The surface covered by this nanobody, on the YolD-like protein from Virgibacillus, was mostly helical, with hydrophobic side chains set among acidic and polar ones. It also extended onto the neighbouring strands and loops.

Target sequence: MSKDRGTIKWASLMLPEHVKLLQDMWRDDYRMSRPVLDSQETEMLNAQILEAFEYKSAISVSIYSDGTVINRLGIITKLDSQTNNVILQLTDSTQITIAFDDILSITIR

Starting nanobody: QVQLQESGGGLVQPGGSLRLSCAASGSISIIYATGWYRQPPGKQREWVATIYFFSRTDYADSVKGRFAISRDNAKNTVYLQMNDLKPEDTAVYYCNAITSLSSSWGQGTQVTVSS

Backbone model:
Amino acid sequence: MSKDRGTIKWASLMLPEHVKLLQDMWRDDYRMSRPVLDSQETEMLNAQILEAFEYKSAISVSIYSDGTVINRLGIITKLDSQTNNVILQLTDSTQITIAFDDILSITIR
Amino acid sequence: QVQLQESGGGLVQPGGSLRLSCAASGSISIIYATGWYRQPPGKQREWVATIYFFSRTDYADSVKGRFAISRDNAKNTVYLQMNDLKPEDTAVYYCNAITSLSSSWGQGTQVTVSS
Repeated sequence: MSKDRGTIKWASLMLPEHVKLLQDMWRDDYRMSRPVLDSQETEMLNAQILEAFEYKSAISVSIYSDGTVINRLGIITKLDSQTNNVILQLTDSTQITIAFDDILSITIR
Repeated sequence: QVQLQESGGGLVQPGGSLRLSCAASGSISIIYATGWYRQPPGKQREWVATIYFFSRTDYADSVKGRFAISRDNAKNTVYLQMNDLKPEDTAVYYCNAITSLSSSWGQGTQVTVSS
């Protein structure tokens, strides 16, 4: 038997907390779990990132972000082995910081 | 070429501990990974542990839970903490560093576990 969750009046949906609740329900339905790389995949990714940095290659990076996979284009400008971060300069000159553990793959353009 | 120097080996009783060091020097390229290997008497060299640039680590099954690999970037040194040592751990221990162009080996340090 369906209850009031599926019949919330339109006026109730205008409240900010109700909008957030609906968004959280839909997000949870479509989230993927974080992919886990095995030892061989991690070793290859480690080498590919370092090589791309040394040669300043233009790359496409696949990144796990908040339940989804996103892609970014750019050049690696900095590596930090203590924080395990990669700094990617995007084509618009914006820099983003990416945790190594969030990188799934890279591809040389 | 990166040059590597191992130290910290010695004679220890079963159940004891040692910490090996692998200090890197020379023309320092980016080191992609540093590994520890060992050669037991009369046997072929075998892999022990690896630490990658991004600090992920891998271990051979025979040493998991007893050995820990770590790195001090300020000293350009990789360590192997060896605990609960067994006679089977007796070997010459070598470190190996991998760069984009080559790999380099140290000269080795002897570890002897004997009652």

All the structures and binding outcomes here were computed; none was measured. Numbering runs sequentially along each chain rather than by an antibody scheme. Residues belong to the nanobody unless marked as the target's. Each round was compared with the baseline, meaning the best design up to that point.

Round 1 tried F54Y in CDR2, which was predicted to be severely damaging. F54 had packed against target I49, N84, V86 and F100, with a backbone hydrogen bond to target N84. The variant gave no reliable binding pose. Tyrosine adds only a hydroxyl, so this largely hydrophobic pocket may have lacked the room or a polar partner for it.

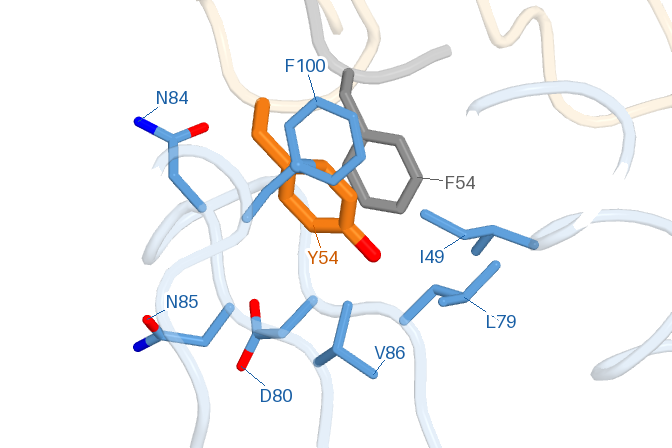
F54Y near target I49, N84, V86 and F100, with the old side chain in gray, the new one in orange and target residues in blue. Throughout, dashed lines are the polar contacts of just the one model drawn; the text counts only contacts that most of the models share.

F53L, next door in CDR2, ranked far lower in round 2. The phenylalanine had rested on target L50, L79 and S81, whereas the leucine variant could not be placed with confidence. Being hydrophobic was apparently not enough; the patch may need the reach and flat face of a ring.

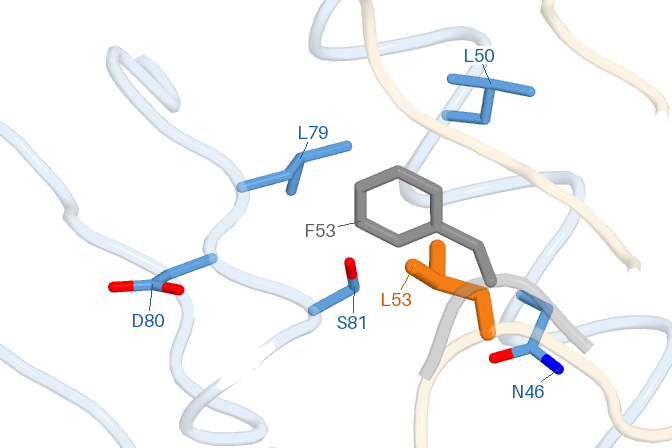
F53L with target L50, L79 and S81.

Round 3 combined Y52N and S55G, both in CDR2, and underperformed badly in silico. Y52 had lain against target E43 and N46, and S55 had hydrogen-bonded to the backbone of target S81. No dependable pose emerged. Losing the ring, losing the hydroxyl or loosening the loop with glycine could each have contributed.

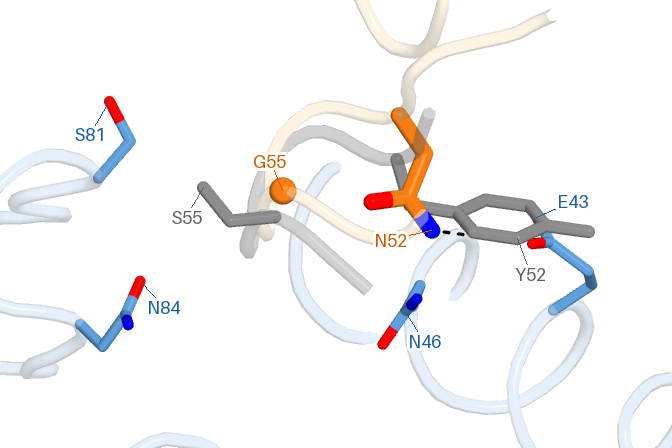
Y52N and S55G beside target E43, N46, S81 and N84.

In round 4, F53Q in CDR2 and L101I in CDR3 together ranked much lower, and the binding mode became uncertain. L101 had made no consistent contact with the target, so suspicion fell on the polar glutamine replacing a ring against target L50 and L79. That fitted round 2, although the two changes were not separated.

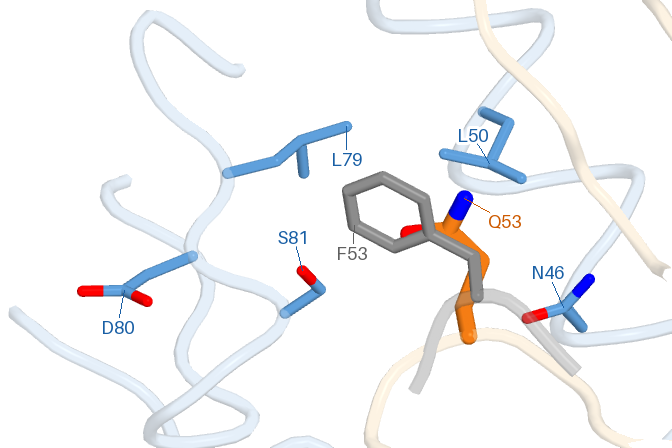
F53Q overlaid on the earlier design's pose, near target L50, L79 and S81.

The CDR3 change S100F, in round 5, was predicted to be highly damaging. Serine had hydrogen-bonded to target E54, while phenylalanine packed against target E51, E54 and Y55. Meanwhile, I30 and Y32 both lost their contacts with target E54. The extra packing probably did not repay the cost of crowding a carboxylate and removing its hydrogen-bond partners.

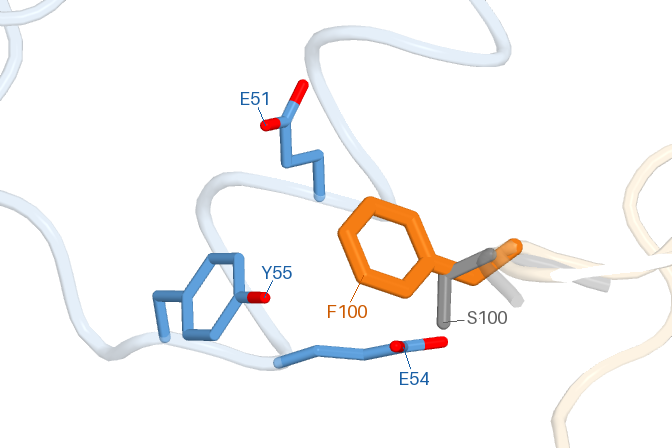
S100F next to target E51, E54 and Y55.

Round 6 paired D58F in CDR2 with L101R in CDR3, and the pair outperformed the baseline in silico. D58 had only grazed target S39, but F58 lay across target D38, S39 and T42. R101 brushed target Y55, where leucine had made no lasting contact. Added packing and a less negative binder facing an acidic surface were both plausible reasons, and neither change could take sole credit. Both entered the baseline.

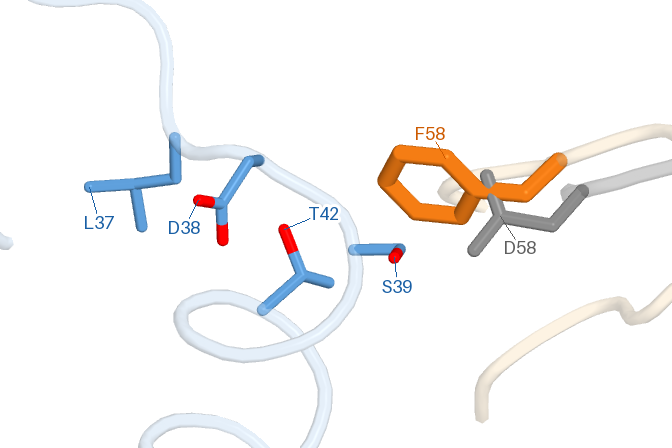
D58F alongside target L37, D38, S39 and T42.

With I30F in CDR1, round 7 ranked far lower. Isoleucine had packed on target L50, F53 and E54, and the phenylalanine reached only target F53. In this baseline, the larger side chain seemed unable to settle against the helix as fully.

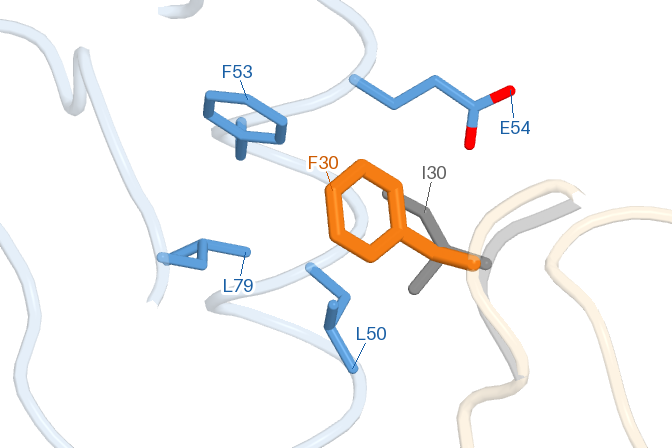
I30F near target L50, F53 and E54.

Round 8 enlarged a CDR2 ring with F58W, which underperformed in silico. Tryptophan touched the same target residues as phenylalanine, D38, S39 and T42, and R56 even gained a hydrogen bond to target T42. The contacts did not explain the drop, and the baseline kept F58.

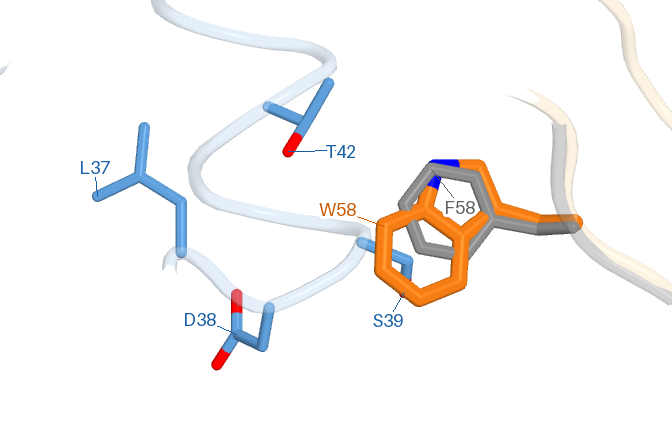
F58W against target D38, S39 and T42.

Y32H in CDR1 was predicted to be damaging in round 9. Tyrosine had packed on target A47 and L50 and hydrogen-bonded to target E54 and the backbone of target E51. Histidine retained just the packing on target L50 and a backbone hydrogen bond to target N46, while I30 lost its packing on target E54. The shorter ring probably spanned too little of the helix.

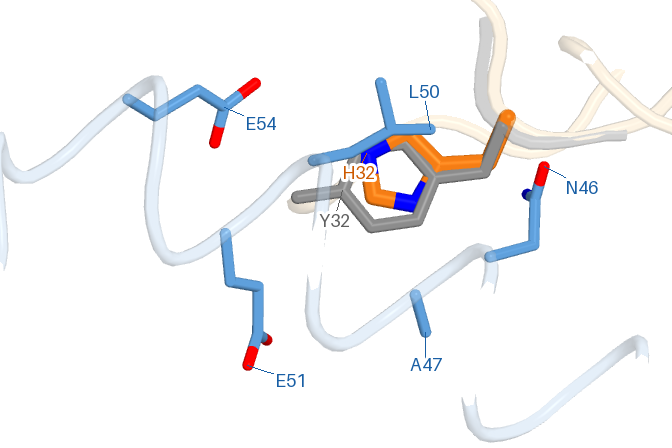
Y32H among target N46, A47, L50, E51 and E54.

Round 10 introduced I98K in CDR3, which was predicted to be advantageous and became part of the baseline. Isoleucine had had no stable contact, whereas lysine formed a salt bridge with target E43, the likely source of the gain. CDR1 rearranged too. I30 traded packing on target E54 for a backbone hydrogen bond to it, and Y32 gave up hydrogen bonds to target N46 and E51 while gaining packing on target E43 and N46.

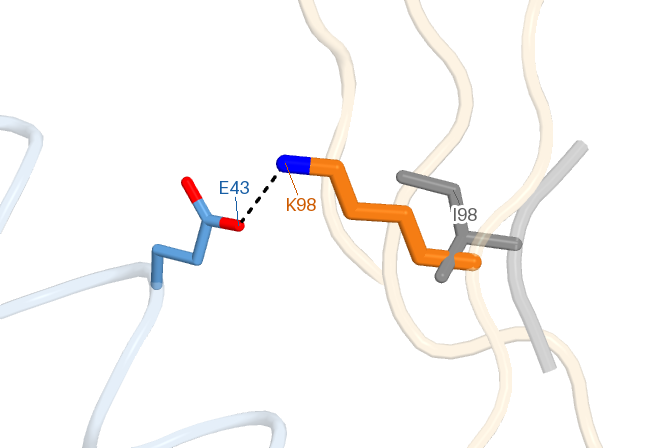
I98K and target E43.

Two CDR2 changes, Y52W and F58L, ranked lower in round 11. Y52 had by then been packing on target T42, E43 and N46; tryptophan extended that to target S39 but lacked the tyrosine's hydrogen bond to target E43. L58 barely reached target S39 and left target D38 and T42 behind. F54 and S55 also lost hydrogen bonds to target N84, and R56 its packing on target T42. Either change might have unsettled the loop.

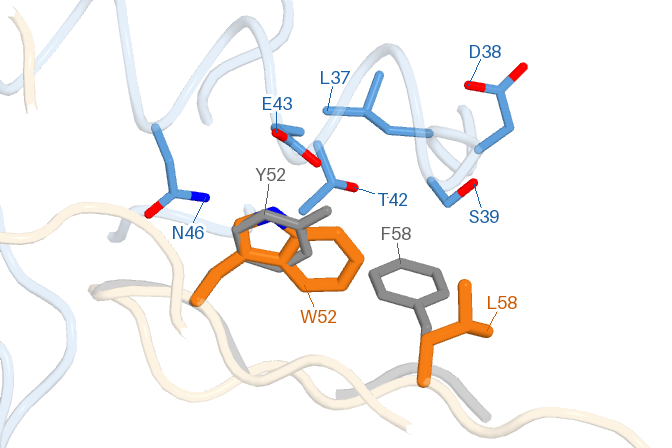
Y52W and F58L with target D38, S39, T42, E43 and N46.

Round 12 put Y32K in CDR1 together with F58Q in CDR2 and underperformed by a wide margin in silico. Y32 had covered target E43, N46, A47 and L50, but lysine packed only on target L50, with a backbone hydrogen bond to target N46. Glutamine kept only target S39 from the footprint of F58, and I30, Y52 and F53 each lost a hydrogen bond. Flexible polar side chains seemed poor substitutes for the rings, though their separate costs were unknown.

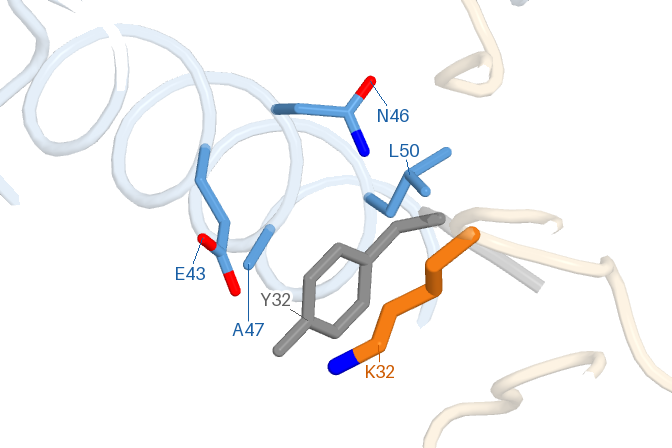
Y32K facing target E43, N46, A47 and L50.

For round 13, Y32V in CDR1 and F54H in CDR2 were jointly predicted to be very damaging. No trustworthy pose remained to inspect. Valine would offer less surface to the helix that Y32 had covered, and histidine would bring polar atoms toward target I49, V86 and F100, so either could have been responsible.

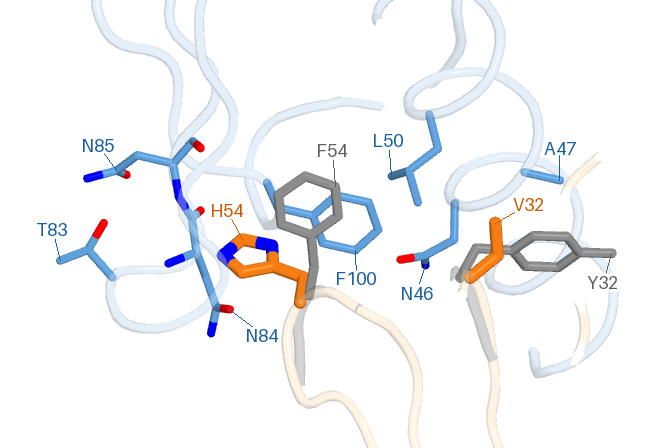
F54H and Y32V laid onto the earlier design's pose, near target N46, A47, L50, N84 and F100.

Round 14 repeated I30F in CDR1, and it ranked higher, so it was carried forward. I30 had packed on target L50 and F53, with a backbone hydrogen bond to target E54; F30 packed on target F53 and E54. R101 gained a salt bridge with target E54 and packing on target Y55, although F54 lost its backbone hydrogen bond to target N84. The only sequence difference from round 7 was I98K, so the rearrangement accompanying that lysine may have let the ring fit. A change rejected in one background can be worth retesting in another.

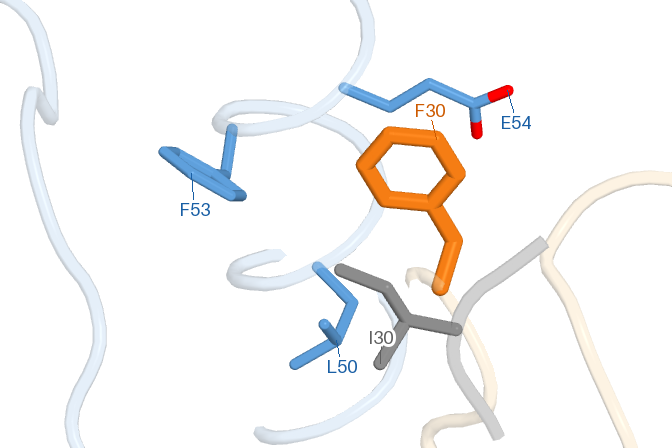
I30F beside target L50, F53 and E54.

K98R in CDR3 was predicted to be tolerated in round 15, ranking about level with the baseline. Arginine preserved the salt bridge with target E43, and Y32 picked up a hydrogen bond to that same residue. Positive charge seemed to matter more than which side chain supplied it. The baseline retained lysine.

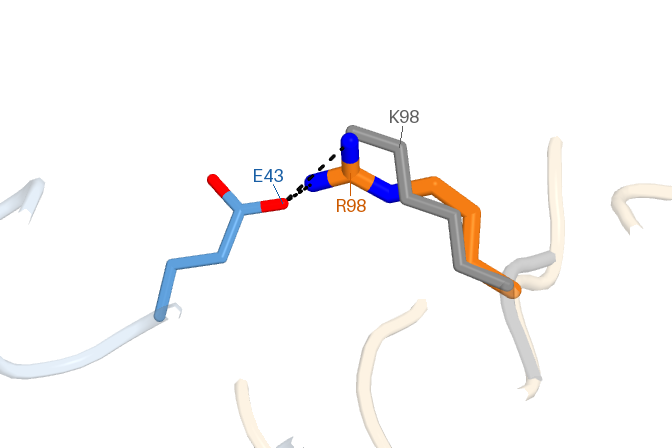
K98R and target E43.

Round 16, combining F30Y in CDR1 with F53E in CDR2, ranked far lower. F30 had packed on target F53 and E54, and the nanobody's own F53 on target L50, L79 and S81. The variant had no convincing pose. A carboxylate against those leucines was the likelier culprit, given the other replacements at position 53, but F30Y was not tested alone.

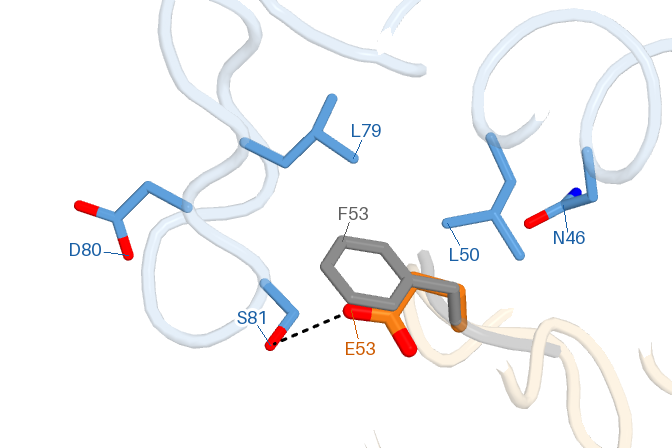
F53E near target N46, L50, L79 and S81.

Y32R in CDR1 underperformed sharply in silico in round 17. Arginine kept the packing on target A47 and L50 and made a backbone hydrogen bond to target N46, but lost the tyrosine's packing on target E43 and N46. F30, F54 and S55 shed contacts as well. No salt bridge appeared despite the nearby glutamates, which suggested that this position depended on tyrosine's shape and gained little from charge.

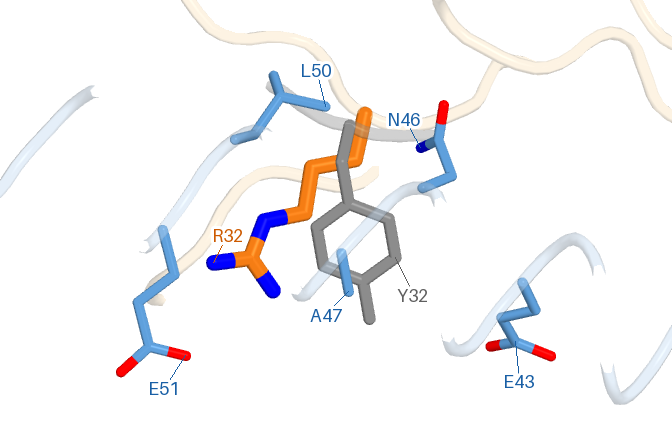
Y32R among target E43, N46, A47, L50 and E51.

In round 18, the CDR3 charge reversal R101D was predicted to be strongly damaging. Arginine had formed a salt bridge with target E54 and had both packed on and hydrogen-bonded to target Y55. Aspartate lost all of this and set a negative charge close to target E54, where repulsion probably added to the cost. S55 also lost its hydrogen bond to target S81 and bonded to target N84 through its backbone instead.

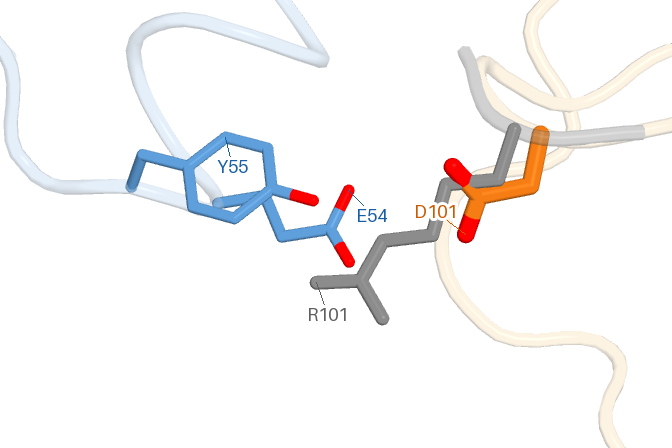
R101D next to target E54 and Y55.

The best design overall came from round 14 and carried I30F, D58F, I98K and L101R. It ranked far higher than the starting nanobody, with a confidently predicted interface.

Final nanobody: QVQLQESGGGLVQPGGSLRLSCAASGSISFIYATGWYRQPPGKQREWVATIYFFSRTFYADSVKGRFAISRDNAKNTVYLQMNDLKPEDTAVYYCNAKTSRSSSWGQGTQVTVSS

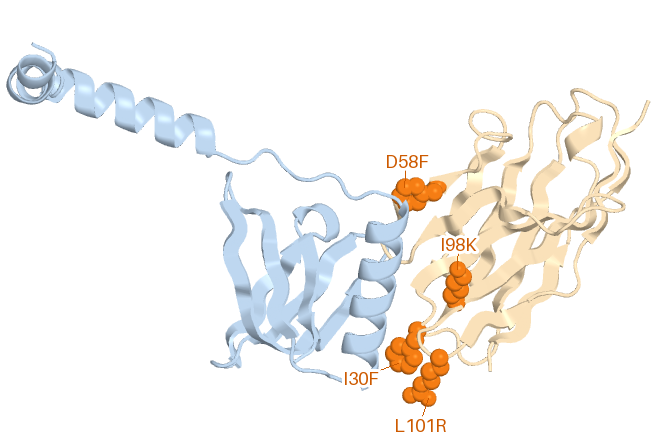
The final complex, with the target in pale blue, the nanobody in pale orange and the side chains that differ from the start as orange spheres.

For this target, the predictions favored an aromatic core: F53 on target L50 and L79, F54 against target I49, V86 and F100, and Y32 and Y52 along the helix from target T42 to L50. Phenylalanine also suited position 58, over target D38, S39 and T42, and position 30, against target F53 and E54, though the latter paid off only with K98 present.

Around that core, they favored positive charges placed opposite particular glutamates: lysine or arginine at 98 for target E43, and arginine at 101 for target E54. The final model also paired R56 with target D101 and had S55, N73 and S100 supplying hydrogen bonds, although R56 and N73 were never varied. The things to avoid, by these predictions, were smaller or more polar replacements for the core rings, positive charge in place of Y32, extra bulk at 58 or 100, and an acidic side chain facing target E54.